# Substitutions in a nanobody designed against a bacterial PIN domain-containing protein

The target, a bacterial PIN domain-containing protein: MRVLLDTHILLWTLSDDPKLSGKARKLIESATEIYISTASFWEMAIKVGLGKLNVDLEGIRDSCLESGFIELPVTFEHAIAVKDLEHHHRDPFDRLIVATTMTEPMKLLTADPMVAKYTSLAILV

The starting nanobody, numbered sequentially along its chain: QLQLVESGGGLVQAGGSMRLSCAASRNFRGYSMGWHRQAPGKQRELVAKISAFDASYADSVKGRFTISRDNTKNTVYLQMNSLKVEDTAVYYCAAKLVLRGWGYWGQGTQVTVSS

Folding the sequences together gives this model.
Amino acid sequence: MRVLLDTHILLWTLSDDPKLSGKARKLIESATEIYISTASFWEMAIKVGLGKLNVDLEGIRDSCLESGFIELPVTFEHAIAVKDLEHHHRDPFDRLIVATTMTEPMKLLTADPMVAKYTSLAILV
Amino acid sequence: QLQLVESGGGLVQAGGSMRLSCAASRNFRGYSMGWHRQAPGKQRELVAKISAFDASYADSVKGRFTISRDNTKNTVYLQMNSLKVEDTAVYYCAAKLVLRGWGYWGQGTQVTVSS
Repeated sequence: MRVLLDTHILLWTLSDDPKLSGKARKLIESATEIYISTASFWEMAIKVGLGKLNVDLEGIRDSCLESGFIELPVTFEHAIAVKDLEHHHRDPFDRLIVATTMTEPMKLLTADPMVAKYTSLAILV
Repeated sequence: QLQLVESGGGLVQAGGSMRLSCAASRNFRGYSMGWHRQAPGKQRELVAKISAFDASYADSVKGRFTISRDNTKNTVYLQMNSLKVEDTAVYYCAAKLVLRGWGYWGQGTQVTVSS
């Protein structure tokens, strides 16, 4: 199973956060491939610059690479597909990640029920 | 392969201080780095850990030990203050990736705290 992690799931996975559910842990451990969108790094970089997130982003990138997580660059097709999404919420990073999920397609792990409303490819964990 | 080499151990009086170093053979920035220790007749225990997110410590060493890293020198440190006889152990540097156990180990360095 090919799986895309949203930004919160990624951070909780890498930090071994108790907020990461047992369901999420099992799915991540059993996945054939784990993908990380470059949009998640853009979102994190904004938060670090605002003082809302205190992490070593280069360390996070290196942890992804050494762990065999696969970088998924944002494509024209991912970006364009955002125009077709319903408007359940306004977070531009979440909407891009959902559009990516539907375009590839692959499963998306999320803890956000609003994100899970967009597609049956989203797995609420 | 990531290789780890400890240094800085030795004999120290109780109440004293000592700094351990662990040199990595290549970039370790994506790893969690940890110091473990094994006292005679006891099981190995995690003493301190540092990652891209934070550092954490065993209760027995909180406030006395500080883990730090210098990514430009590929080196992780353990500053040990207010040393006690019960801190006597072989100290091991270790590294791990997410969702994995500690897979990379140094040879260990002896720390002996005398009363």

All structures and binding outcomes here were computed, and none was measured in an assay.

## Asn27Lys/Phe53Ser/Val98Trp

The Asn27Lys/Phe53Ser/Val98Trp mutant's affinity was estimated to be far lower than that of the starting nanobody, which remained the working design. Phe53 in CDR2 had rested against a largely hydrophobic target patch of Leu11, Leu14, Ser15, Val55 and Ile60. Small, polar serine may have suited it poorly, but the mutant could not be placed reliably on the target.

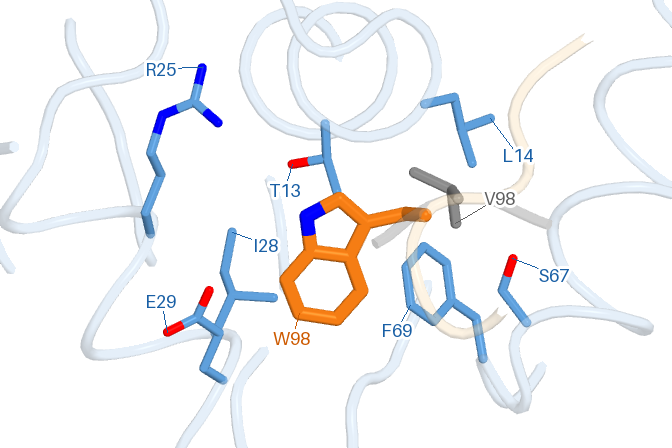
Val98Trp near target Thr13, Leu14 and Ile28, with the old side chain gray, the new one orange and target residues blue. Here and below, any dashes link polar atoms that lie close in one sampled model; the discussion ignores those that don't recur across predictions.

## Arg29Ile/Phe53Met/Leu97Thr

The model suggested that Arg29Ile/Phe53Met/Leu97Thr left affinity far lower than before. No dependable pose emerged. Arg29 in CDR1 had formed salt bridges with target Asp56 and Glu58, which uncharged isoleucine cannot do, so lost charge pairing was one plausible cause.

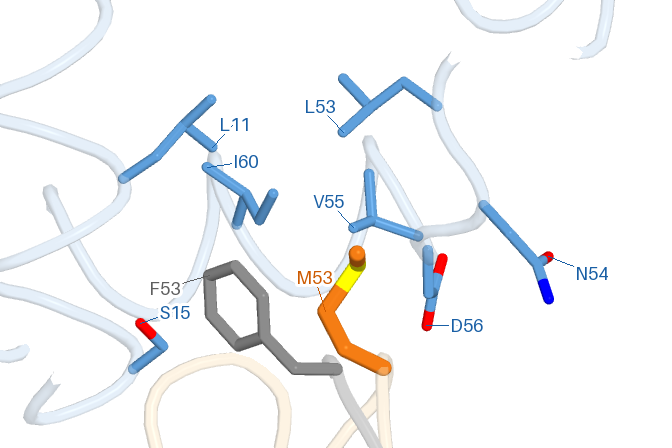
Phe53Met, overlaid on the earlier pose, near target Leu11, Val55 and Ile60.

## Tyr31Phe/Phe53Val

Benchmarked against the working design, Tyr31Phe/Phe53Val ranked higher for predicted binding, and both substitutions were kept. Valine, compact and hydrophobic, still met target Leu11, Leu14, Ser15 and Ile60, while neighboring binder Ala52 gained contact with that same Ile60. In CDR1, Phe31 lacked the hydroxyl that had bonded to target Glu66, and Asn27 lost its hydrogen bond to target Asp62. A better seating of CDR2 may have outweighed those losses.

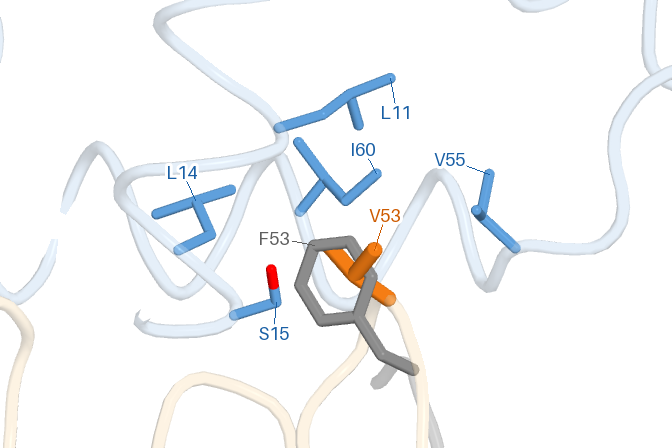
Phe53Val among target Leu11, Leu14, Ser15, Val55 and Ile60.

## Arg29Glu/Val53Trp

With Arg29Glu/Val53Trp, affinity was expected to decrease sharply. The complex could not be modelled with confidence, but chemistry suggested reasons. Glutamate would face the like charges of target Asp56 and Glu58, and tryptophan might crowd the patch where valine had sat.

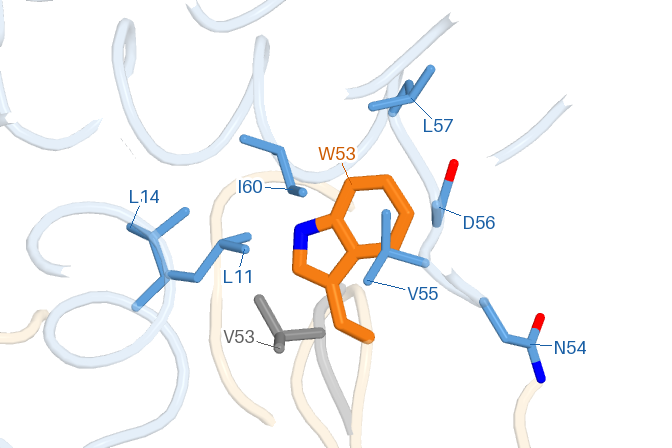
Val53Trp, overlaid on the earlier pose, near target Leu11, Leu14 and Ile60.

## Ser51Trp/Val53Thr

Predicted binding for Ser51Trp/Val53Thr seemed far weaker than for the working design. In CDR2, Ser51 had only grazed target Leu14 and Ser15, whereas Trp51 lay against both and reached target Ile60 and Ser63. However, the more polar Thr53 left the hydrophobic patch, and binder Ala52 lost its backbone hydrogen bond with target Asp56. The new contacts apparently came at the price of displacing the loop.

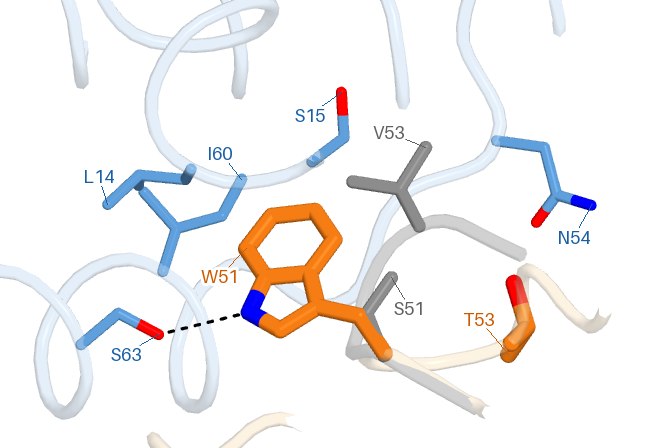
Ser51Trp and Val53Thr near target Leu14, Asn54 and Ser63, with the old binder overlaid on the new pose.

## Lys49His/Leu97His

The Lys49His/Leu97His mutant's affinity was estimated to be far below the working design's. Lys49 in CDR2 had formed a salt bridge with target Asp16, and Leu97 in CDR3 had leaned on target Glu66. Mostly neutral yet polar, histidine probably replaced neither well, though there was no trustworthy structure to check.

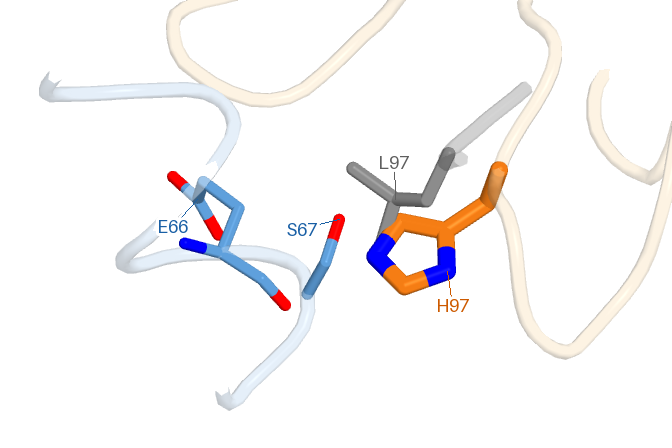
Leu97His, overlaid on the earlier pose, beside target Glu66 and Ser67.

## Val53Met/Leu97Tyr

The model suggested that Val53Met/Leu97Tyr left affinity much lower than before. Both substitutions lengthened side chains that already touched the target, at its hydrophobic patch and its Glu66 respectively. Crowding was possible, but the mutant's placement was too uncertain to tell.

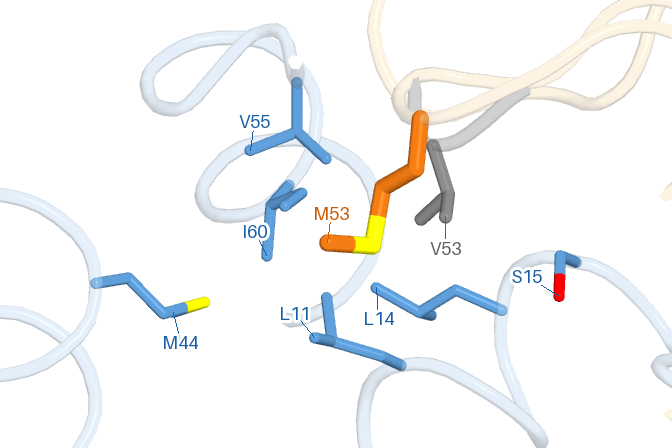
Val53Met, overlaid on the earlier pose, near target Leu11, Leu14 and Ile60.

## Arg29Asn/Val98Gln

Against the working design, Arg29Asn/Val98Gln ranked far lower for predicted binding. Asparagine removed the charge that had paired with target Asp56 and Glu58, while glutamine put a polar amide where CDR3's valine had met target Thr13 and Leu14. Either could have hurt, and no reliable pose was found.

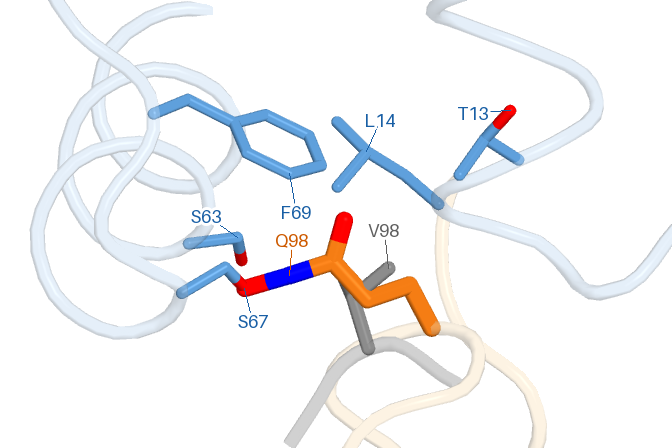
Val98Gln near target Thr13, Leu14 and Ser63.

## Arg26Ala/Ala52Trp/Val98Gln

With Arg26Ala/Ala52Trp/Val98Gln, affinity was expected to fall steeply. CDR1 lost the salt bridge from Arg26 to target Glu66, and Gln98 held on to target Leu14 but not Thr13. Trp52 kept the backbone bond with target Asp56 and covered more surface, yet binder Val53 slid from target Leu11, Ser15 and Ile60 toward Val55, perhaps pushed by the added bulk.

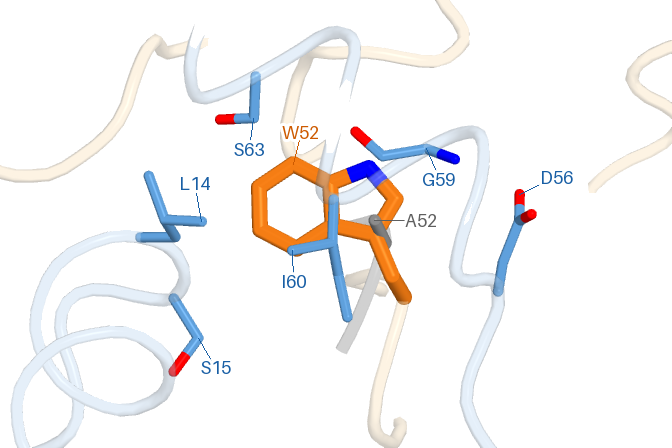
Ala52Trp near target Leu14, Asp56, Gly59 and Ile60.

## Arg29Lys/Ser51Asn

Computed binding for Arg29Lys/Ser51Asn seemed far weaker than for the working design. Lysine preserved the salt bridge with target Asp56 but not with Glu58, while Asn51 settled against target Ser15. Arginine's broad charged group may span neighboring acids better, although these modest changes did not fully explain so large a drop.

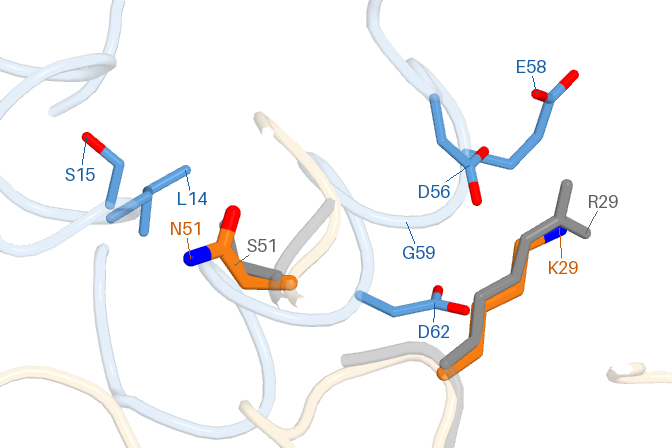
Arg29Lys and Ser51Asn with target Ser15, Asp56 and Glu58.

## Arg26Asn/Ala52His

The Arg26Asn/Ala52His mutant's affinity was estimated to be much lower than the working design's. His52 added a hydrogen bond to the backbone of target Gly59, but binder Val53 lost touch with target Ile60, and Asn26 could not maintain the salt bridge to target Glu66. Losing Arg26 had again coincided with enlarging Ala52, so their effects could not be separated.

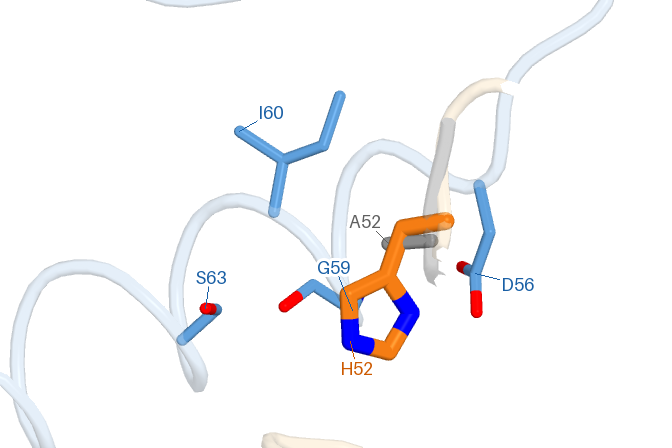
Ala52His beside target Asp56, Gly59 and Ile60.

## Phe31Val/Leu99Arg

The model suggested that Phe31Val/Leu99Arg left affinity lower than before. Val31 made closer contact with target Glu66. In CDR3, Arg99 traded leucine's contacts with target Thr13 and Ile28 for target Phe69 and a hydrogen bond to the backbone of target Ala31. Binder Leu97 and Val98 also lost contacts, suggesting that the long, charged side chain disturbed the loop.

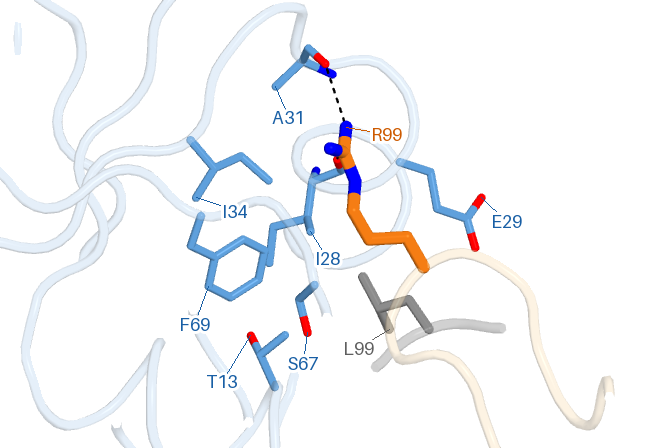
Leu99Arg near target Thr13, Ile28, Ala31 and Phe69.

## Ser51Asp/Val98Gly

Compared with the working design, Ser51Asp/Val98Gly ranked higher for predicted binding, and both substitutions were carried forward. Asp51, a good hydrogen bond acceptor, bonded to target Ser15, as did binder Asp54. Gly98 only brushed the surface valine had covered, but binder Leu99 gained contact with target Asp16, and binder Phe31 with target Glu66. Glycine may have let the loops resettle, even though binder Val53 parted from target Leu11 and Ile60.

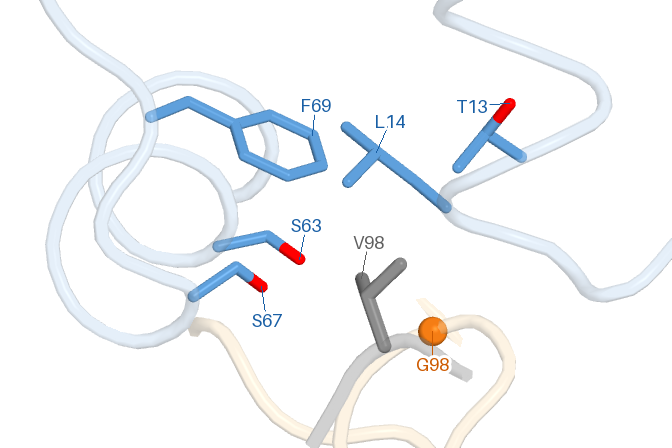
Val98Gly near target Thr13 and Leu14.

## Arg26His/Phe31Arg/Lys49Tyr

With Arg26His/Phe31Arg/Lys49Tyr, affinity was expected to decrease greatly. Binder Arg26 and Phe31 had both engaged target Glu66, and Lys49 had by then been hydrogen bonding to the backbone of target Ser15. A new arginine near that glutamate apparently could not compensate, though the mutant's pose remained unresolved.

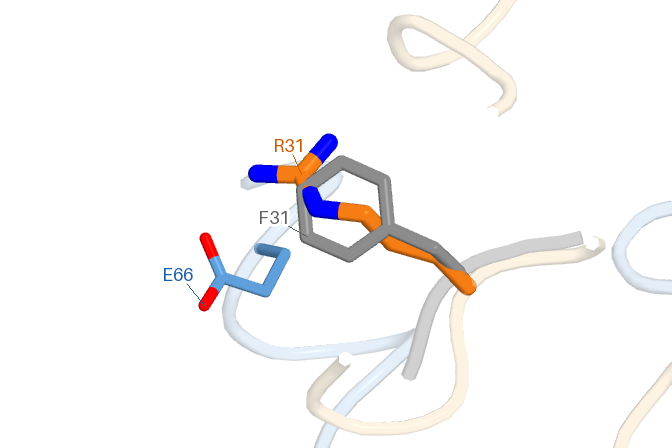
Phe31Arg, overlaid on the earlier pose, beside target Glu66.

## Asn27Gly/Lys49Phe/Gly98Gln

Modelled binding for Asn27Gly/Lys49Phe/Gly98Gln seemed far weaker than for the working design. Gln98 gained hydrogen bonds to target Ser63 and Ser67, and Gly27 gave up only a glancing contact. Meanwhile, Phe49 could not make lysine's hydrogen bond to target Ser15, and binder Val53 and Asp54 also let go of that serine. Loosening CDR2 may have cost more than CDR3 gained.

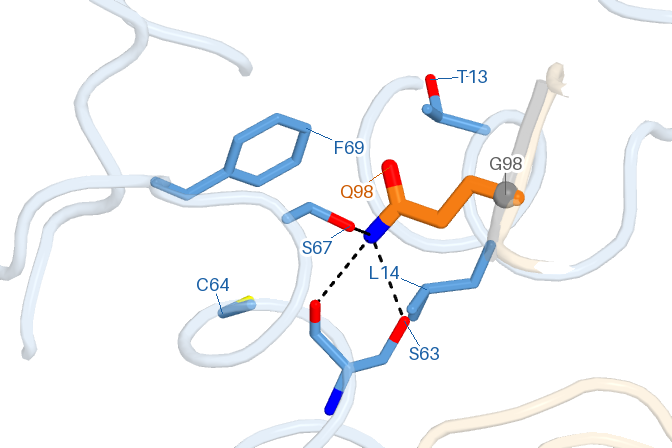
Gly98Gln among target Thr13, Leu14, Ser63, Ser67 and Phe69.

## Phe28Val/Asp54Gly/Leu99Ile

The Phe28Val/Asp54Gly/Leu99Ile mutant's affinity was estimated to be higher than the working design's, and all three substitutions were kept. Ile99, still hydrophobic but differently branched, retained most of leucine's contacts, exchanged target Leu20 for Glu29 and gained a backbone hydrogen bond with target Thr13. Gly54 removed a negative charge near target Asp17, probably easing repulsion, although binder positions 51 and 54 lost their hydrogen bonds to target Ser15. Position 28 in CDR1 had no lasting target contact before or after.

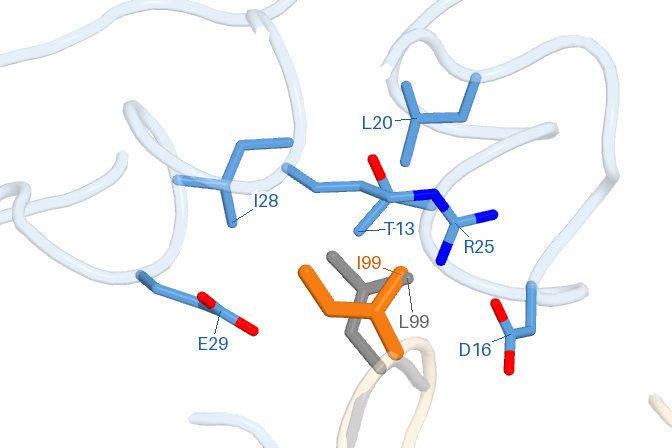
Leu99Ile among target Thr13, Asp16, Arg25, Ile28 and Glu29.

## The resulting design

The best design overall carried Phe28Val/Tyr31Phe/Ser51Asp/Phe53Val/Asp54Gly/Val98Gly/Leu99Ile. It was predicted to bind far better than the starting nanobody, with a confidently modelled interface.

Its sequence: QLQLVESGGGLVQAGGSMRLSCAASRNVRGFSMGWHRQAPGKQRELVAKIDAVGASYADSVKGRFTISRDNTKNTVYLQMNSLKVEDTAVYYCAAKLGIRGWGYWGQGTQVTVSS

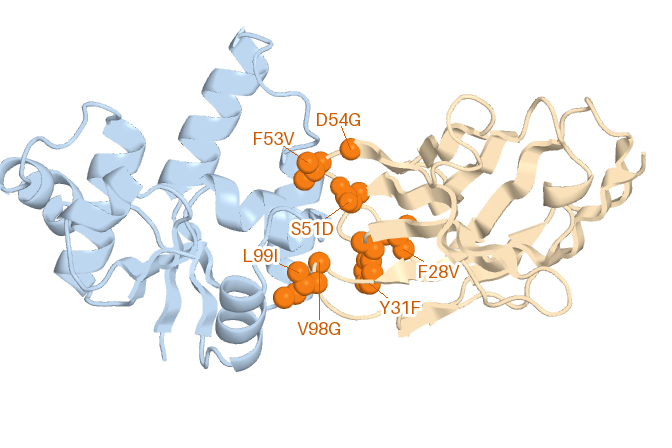
The final complex, with the target pale blue, the binder pale orange and side chains that differ from the start as orange spheres.

## What this target wants from a binder

Every mutant combined substitutions, so preferences at single positions are inferences.

The predictions favored positive charge facing the target's acids: binder Arg26 at target Glu66, Arg29 at target Asp56 and Glu58, and Lys96 at target Asp16. They also favored keeping binder Lys49 by the backbone of target Ser15, and the hydrophobic Phe31 and Leu97 against target Glu66. Every mutant that replaced Arg26, Arg29, Lys49 or Leu97 ranked far lower.

In CDR2, they favored compact side chains: Asp51 at target Ser15, Ala52 with its backbone bonded to target Asp56, and Val53 at target Ser15 and Val55. In CDR3, they favored glycine at 98 and a branched hydrophobic residue at 99, with isoleucine lying against target Thr13 and Ile28.

The predictions argued against bulky rings at binder positions 51 and 52, serine, threonine, methionine or tryptophan at 53, glutamine or tryptophan at 98, arginine at 99, and perhaps an acid at 54. Larger side chains often added contacts while their neighbors lost them, and those mutants were predicted to bind more weakly.